Minibinder design against lactoylglutathione lyase

The target was lactoylglutathione lyase from an unclassified Rhodobacter, possibly a single domain of it.

Target sequence: MLLYTTIGTNDIARAIAFWRPIMRSLGHREIEGLGADWAGWGENYDSGFGFYICTPFDGHASSAGNGSIFAFPAKDAGHVRELYALALQNGGADEGAPGTREYYTPDFYVAYARSPDRHKLAFVFNHFDPTTDCE

Starting binder sequence: GSEKISKEELKERAEEFAEKYNFDKMKFLKSSIGYSVMALDKNGKTKAAAVLENDKESAEKSFAKLEKVVKAQ

Co-folded model of the target and the binder:
């Protein structure tokens, strides 16, 4: 679907400290050779999807887009809880604790967080079975 | 390798943390590589969270990060 995304930060070191543990838990490789104002994870455009962070090209302060969200797939409900905890542990903020929501289907298990740059994230396991899966 | 720490010891440590910093509730849940602990305020909002592994060195690093987050609030 997408070839890559690039999101902005006002502090590349702080952003890396937040994203690196999350990307490692998701199983994405860190992309090398990008330069001091960049970091990235994932695949090249031939085999997958790249997720990049950088300081803005125009030199103005970065801001998060209102209404934008980046949703990442988790392996199971425990992985959703892990990703959420890593986000909060490494400078993020709570936007919705792990669980189901009454306005979504019951197999949609999700947590929401904000990065230090205020980008909204979702961590999703979409095969949750409330009769067999533990909280 | 580092010294192991039991689930029961990790939970006790998390409860002591909650008491020290006056959190209303500490959720202690299984996660992919160990446990997640979540410190909730009286309104049910998660104020801090950490991943706890069964390795003593890693667990103490996680509690140190949790303490740093709480003190910054």
């Amino acid at each position: 679907m997408l070839l890559y995304t690039t999101i902005g930060t006002n502090d590349i070191a702080r952003a890396i400290a937040f994203w690196r543990p999350i990307m490692r838990s998701l199983g994405h490789r860190e992309i090398e050779g990008l330069g001091a104002d960049w970091a990235g994870w994932g695949e090249n455009y031939d085999s997958g999807f790249g997720f990049y962070i950088c300081t803005p090209f125009d030199g103005h302060a970065s801001s998060a887009g209102n209404g934008s969200i980046f949703a990442f797939p988790a392996k199971d409900a425990g992985h959703v809880r892990e990703l959420y905890a890593l986000a909060l542990q490494n400078g993020g903020a709570d936007e919705g604790a792990p669980g189901t929501r009454e306005y979504y289907t019951p197999d949609f298990y999700v947590a929401y967080a904000r990065s230090p740059d205020r980008h909204k994230l979702a961590f999703v396991f979409n095969h949750f079975d409330p009769t067999t899966d533990c909280e | 390798g580092s010294e192991k720490i039991s689930k029961e010891e990790l939970k006790e440590r998390a409860e002591e943390f909650a008491e020290k910093y006056n959190f209303d509730k500490m959720k202690f849940l299984k996660s992919s590589i160990g446990y997640s602990v979540m410190a909730l305020d009286k309104n049910g909002k998660t104020k801090a969270a950490a991943v706890l592994e069964n390795d003593k060195e890693s667990a103490e690093k996680s509690f140190a990060k949790l303490e740093k987050v709480v003190k910054a609030q």

All structures and changes in binding were predicted by computation, and none was confirmed by measurement.

Candidate 1. The binder mutations K45P, V51T, S62G and K65R were together predicted to be harmful. They fell in a loop (Lys45), the third strand (Val51) and the second helix (Ser62, Lys65). Neither this candidate nor the starting design could be placed reliably on the target, so contacts offered no explanation. Glycine tends to destabilize helices, but no single mutation could be blamed, and the starting design was kept.

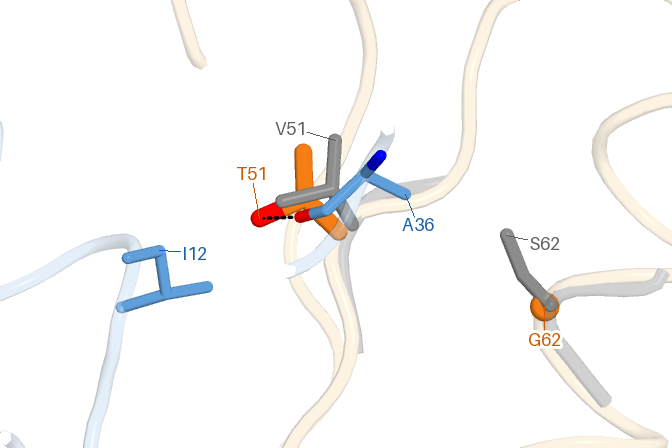
V51T and S62G near target Ile12 and Ala36, with the old binder laid onto the new pose; in the close-ups, old side chains are gray, new ones orange and target residues blue. These views use one predicted model apiece and draw its polar contacts as dashes; some don't hold up in repeat predictions, and the text doesn't count them.

Candidate 2. With K45L and S62A, the binder was predicted to bind more weakly than the starting design. The pair removed a positive charge from the loop and a hydroxyl from the second helix. The binder's position stayed uncertain, leaving the cause unknown.

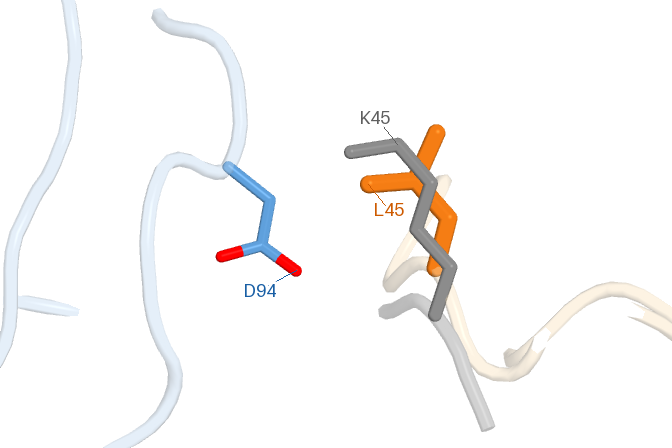
K45L with target Asp94.

Candidate 3. K30D and S31R gave what was expected to be a weaker binder. They reversed a charge at the end of the first strand and put a long, positive side chain in the following loop. Again, there was no dependable model of the complex to interpret.

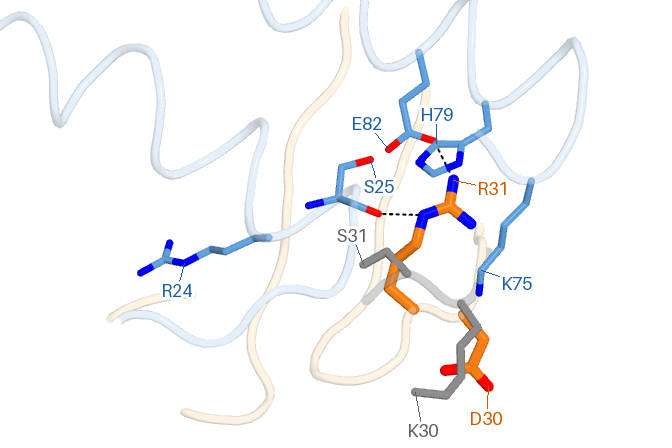
S31R and K30D near target Arg24, Lys75, His79 and Glu82, with the old binder laid onto the new pose.

Candidate 4. The combination of S36L, A50V, V51I and K65Y was predicted to be damaging. It added hydrophobic bulk to the second and third strands and an aromatic ring to the second helix. This did not settle the binder on the target, and the mutations' separate effects were unknown.

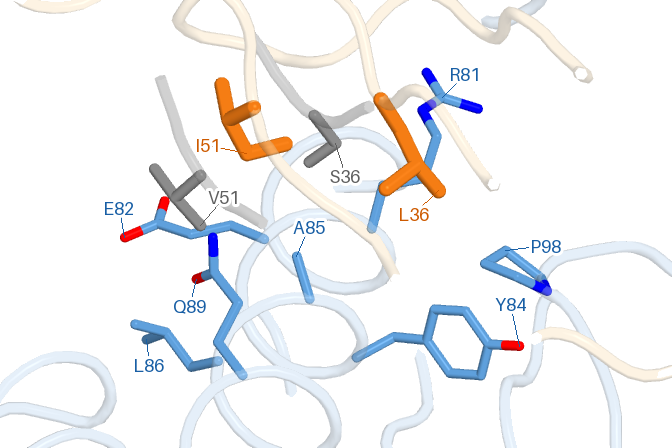
V51I and S36L with target Arg81, Glu82, Ala85, Leu86 and Gln89.

Candidate 5. S32T and V51L were predicted to be tolerated, with about the same result as the starting design. Both were conservative changes, one in the loop after the first strand and one in the third strand. The binding arrangement remained unresolved, and neither was kept.

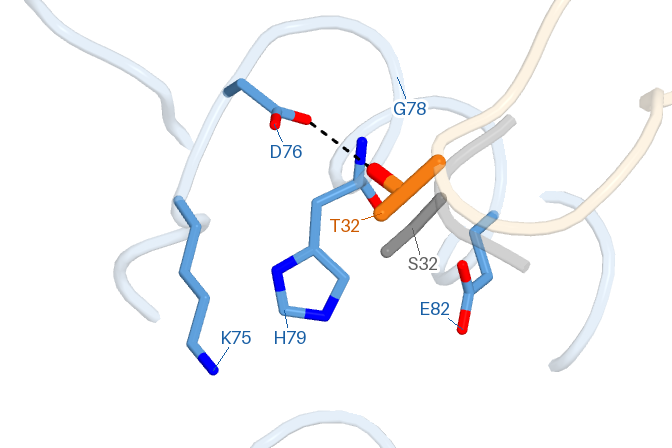
S32T with target Lys75, Gly78, His79 and Glu82.

Candidate 6. A binder carrying S36N and V69A was predicted to bind more weakly. Position 36 in the second strand stayed polar, while position 69 in the second helix became smaller. No trustworthy contacts were available to explain the decline, and the starting design remained the best design so far.

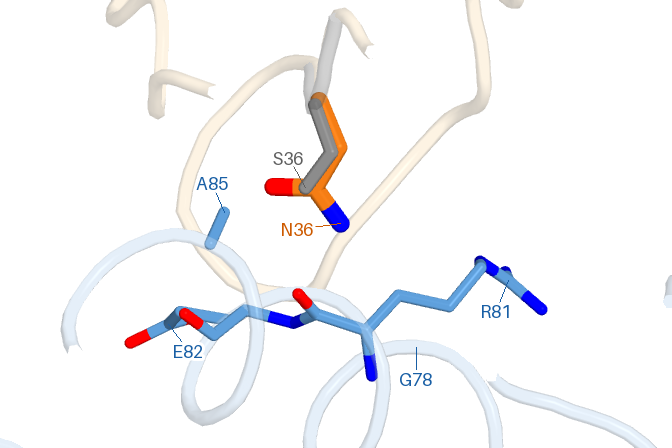
S36N with target Gly78, Arg81, Glu82 and Ala85.

Candidate 7. S36V alone was predicted to be advantageous. Where the serine version had no well-defined place on the target, this binder docked convincingly, with Val36 against Arg81 and Ala85 of a target helix. Valine favors strands and offers a compact nonpolar surface, which probably suited the alanine and the hydrocarbon stretch of the arginine. Leucine and asparagine had not achieved this, although both came with other mutations. This became the best design so far.

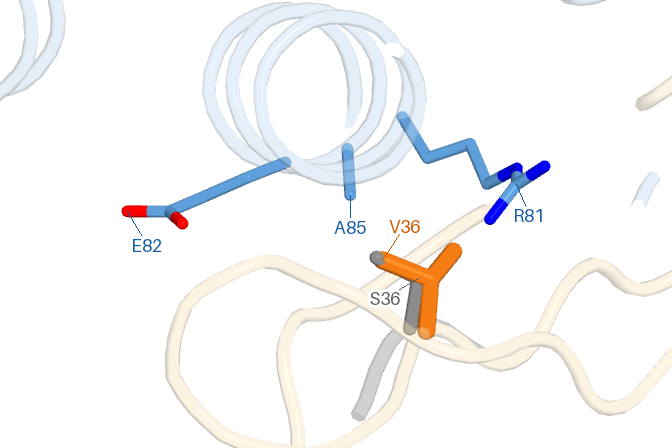
S36V with target Arg81, Glu82 and Ala85.

Candidate 8. Adding L29P and K45G was predicted to be harmful. In the best design so far, binder Leu29 in the first strand lay against target Arg81 and Glu135. Binder Lys45 formed a salt bridge with target Asp94 and a hydrogen bond to its backbone. After the mutations, the docking was uncertain again. Proline may have disrupted the strand, and glycine could not supply the salt bridge, so either might have been responsible. Both were dropped.

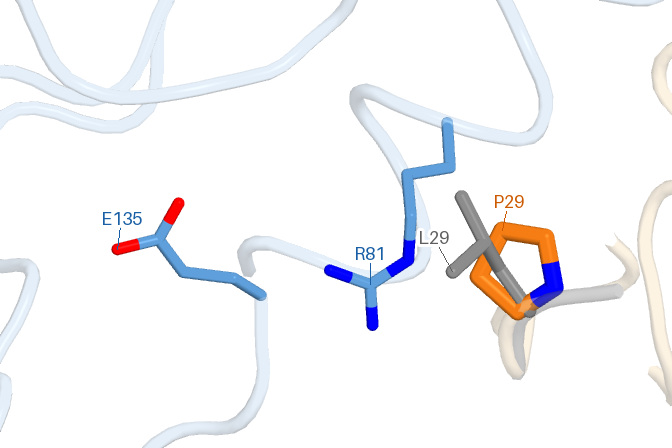
L29P with target Arg81 and Glu135.

Candidate 9. With S31A and S58E, the binder was predicted to bind more tightly. Binder residue 31 touched target Glu82 as either serine or alanine, while residue 58 in the second helix had no lasting target contact in either form. The changes appeared nearby: the backbones of binder Ser32 and Ile33 gained hydrogen bonds to Glu82, replacing a side-chain bond from Ser32 and packing by Ile33. Binder Lys65 also took over from Val69 against target Gln89. Alanine may have let the loop settle around the glutamate, but it was not tested alone. Both mutations were carried forward.

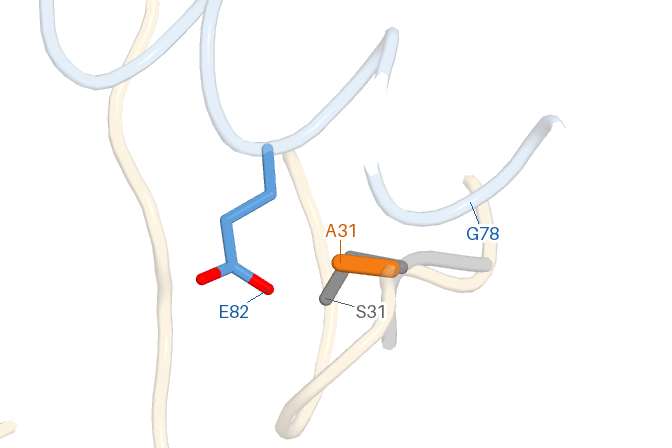
S31A with target Gly78 and Glu82.

Candidate 10. S32G was expected to make a far weaker binder. Binder Ser32 had rested against target His79, and its backbone had formed hydrogen bonds with the backbone of target Gly78 and with Glu82. With glycine, the complex could no longer be modelled with confidence. Glycine can make the same backbone bonds, so the likelier causes were a more flexible loop and the lost side-chain contact. Ser32 was retained.

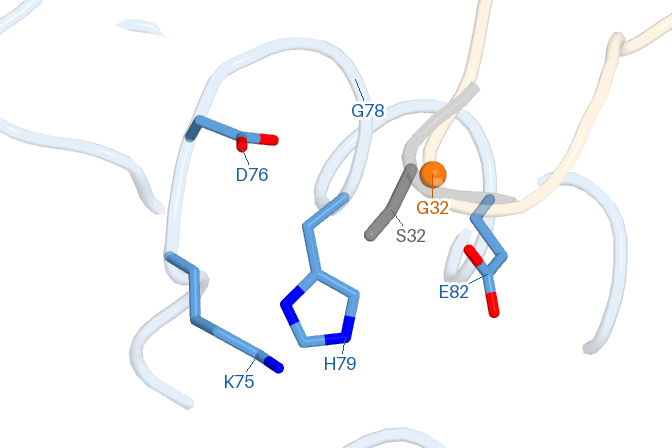
S32G with target Gly78, His79 and Glu82.

Candidate 11. A31V together with S32I was predicted to be severely damaging. Binder Ala31 and Ser32 had held the loop against target Gly78, His79 and Glu82, and the candidate lost that defined arrangement. Adjacent side chains that branch close to the backbone may have forced the loop out of its hydrogen-bonding shape, though their separate roles were unresolved. Neither was kept.

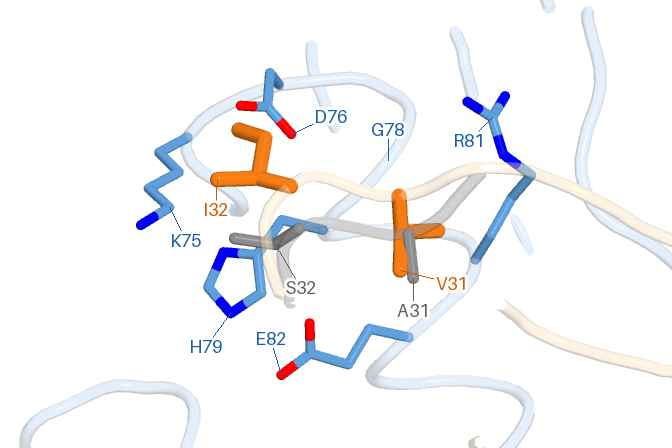
S32I and A31V near target Gly78, His79, Arg81 and Glu82, with the variant laid onto the earlier design's pose.

Candidate 12. The binder with S32N and A49Y was predicted to bind much more weakly. Besides altering the same loop, this replaced binder Ala49, which had fitted against target Ala85 and Leu88 from the third strand. No reliable docking survived. A tyrosine ring may have been too large where the strand met the target helix, but the asparagine could also have contributed. The pair was discarded.

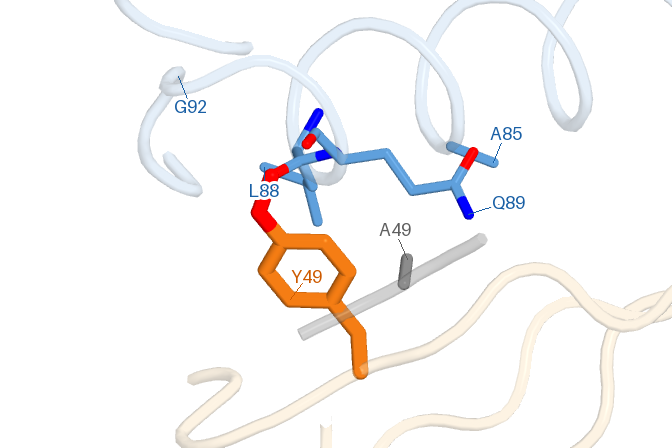
A49Y with target Ala85, Leu88, Gln89 and Gly92.

Candidate 13. I33T and V69I were jointly predicted to be helpful. Binder Thr33 kept the backbone hydrogen bond that isoleucine had made to target Glu82 and added one from its side chain. A hydroxyl is a natural partner for a carboxylate, and threonine supplied it while keeping a branched shape. In the second helix, binder Val69 had only grazed target Leu88 and Gln89, whereas the larger Ile69 sat against Gln89, which binder Lys65 no longer did. Either mutation could have helped, and both entered the best design so far.

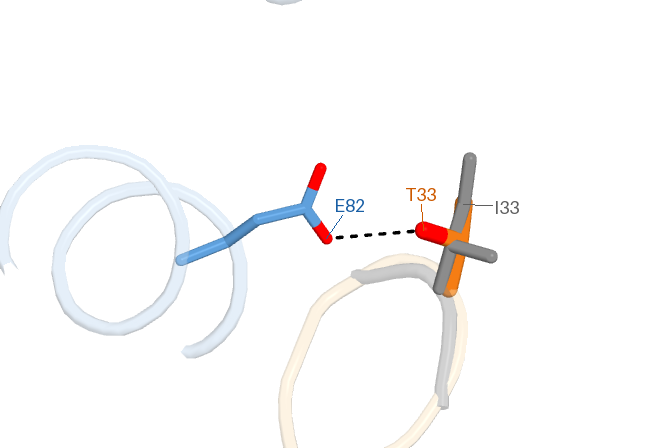
I33T with target Glu82.

Candidate 14. A14S and A39L produced what was expected to be a stronger binder. Neither position, in the first helix and second strand respectively, made persistent contact with the target before or after. Elsewhere, binder Met38 met target Pro98, Val51 met target Ala85, and Ser32 came against target Glu82 while losing a hydrogen bond to target Lys75. The effect was presumably indirect, perhaps a shift in how the binder's fold presented its strands. Both mutations were kept.

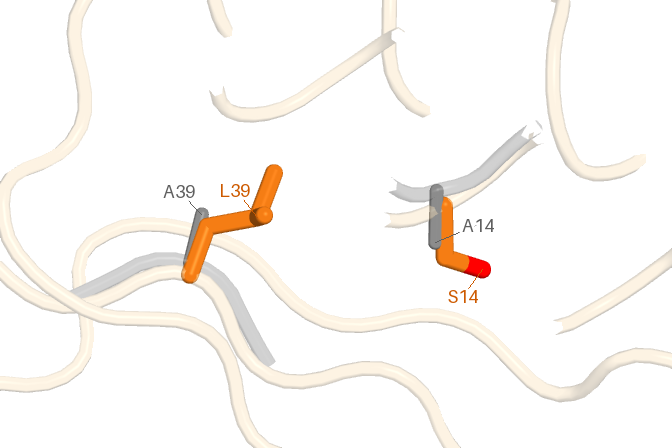
A14S and A39L, with no target residue close enough to be drawn.

Candidate 15. E60D was predicted to be harmless, leaving binding about unchanged. It shortened an acidic side chain in the second helix, and neither form engaged the target consistently. It was not adopted.

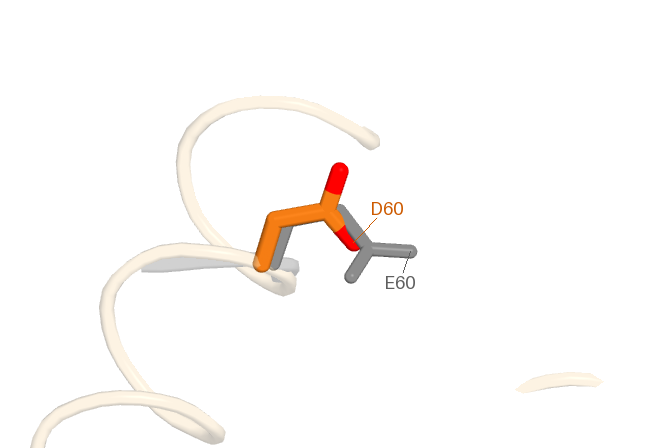
E60D, with no target residue close enough to be drawn.

Candidate 16. For E16K, predicted binding was also much the same as for the best design so far. This position in the first helix lay outside the interface with either residue, which probably explained why reversing its charge mattered so little. Glu16 stayed.

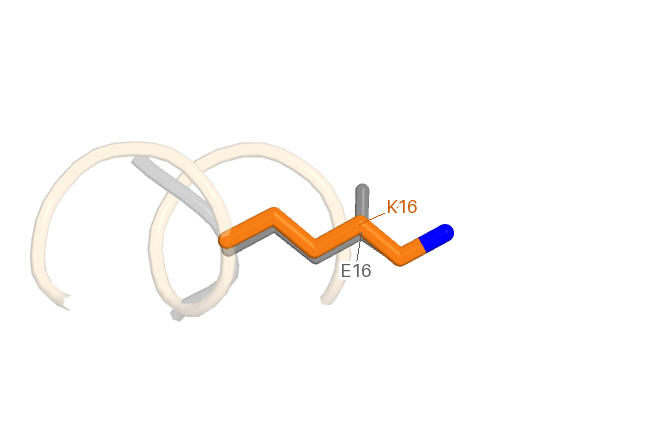
E16K, with no target residue close enough to be drawn.

Candidate 17. S32K and K61A were predicted to be tolerated, with no clear gain or loss. Like serine, binder Lys32 touched target His79 and Glu82 and made the backbone hydrogen bonds to Gly78 and Glu82. Position 61 in the second helix had no stable target contact either way, and binder Val51 lost touch with target Ala85. Position 32 therefore had room for a long side chain, suggesting that the earlier losses there involved loop shape or the accompanying mutations more than size. The best design so far was unchanged.

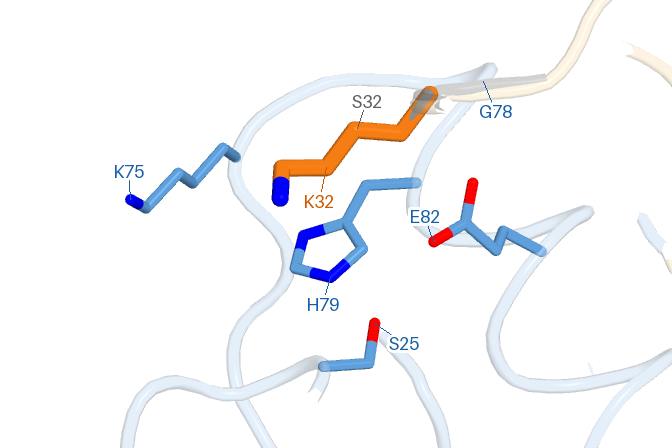
S32K with target Lys75, Gly78, His79 and Glu82.

Candidate 18. With S6T, N22K, E53K and K61A, the binder was predicted to bind more tightly. The first three lay in loops and the fourth in the second helix, and none held a target contact before or after. Binder Ser32 exchanged packing against target Glu82 for a side-chain hydrogen bond to it, while binder Val51 moved off target Ala85. The binder also became more positive, which might have suited the acidic target, but the contacts did not clearly explain the gain. All four mutations were kept.

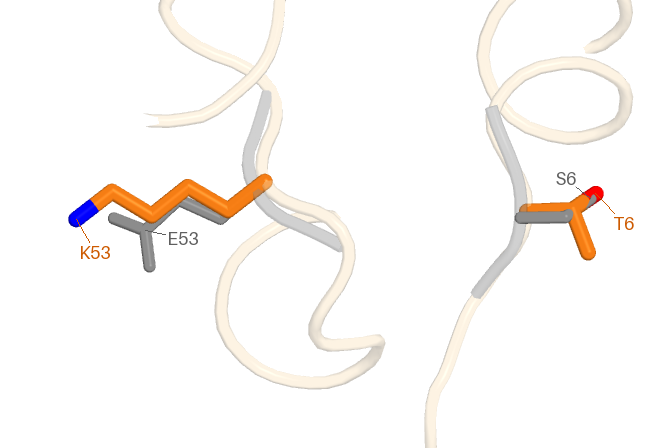
E53K and S6T, with no target residue close enough to be drawn.

Candidate 18 was the best design overall. It had a confidently modelled interface and was predicted to bind far more tightly than the starting design. It carried S6T, A14S, N22K, S31A, I33T, S36V, A39L, E53K, S58E, K61A and V69I.

Final binder sequence: GSEKITKEELKERSEEFAEKYKFDKMKFLKASTGYVVMLLDKNGKTKAAAVLKNDKEEAEASFAKLEKIVKAQ

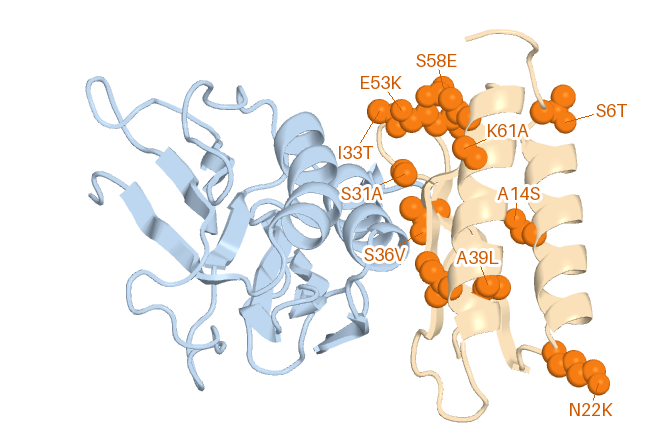
The whole final complex, with the target in pale blue, the binder in pale orange and side chains that differ from the start as orange spheres.

Overall, the predictions favored a binder that covered the target helix from Gly78 to Asn90. At its start, target Gly78 and Glu82 took hydrogen bonds from the binder loop at positions 31 to 33. The preferred loop had a small alanine at 31, serine at 32 (lysine was tolerated) and a hydroxyl-bearing threonine at 33. Along the helix, compact nonpolar side chains were favored: binder Val36 against target Arg81 and Ala85, Ala49 against Ala85 and Leu88, Val51 against Glu82 and Leu86, and Ile69 against Gln89. S36V was the only gain traced to a single mutation.

Around this center, binder Leu29 lay against target Arg81 and Glu135, and Met38 against target Tyr84 and Pro98. Polar binder residues secured the edges, with Lys45 pairing with target Asp94, Thr46 bonding to target Tyr84 and Lys65 to target Asn90.

The predictions argued most directly against glycine at binder position 32. On the less certain evidence of combined mutations, they also disfavored branched side chains at both 31 and 32, a large ring at 49, proline at 29 and loss of the lysine at 45.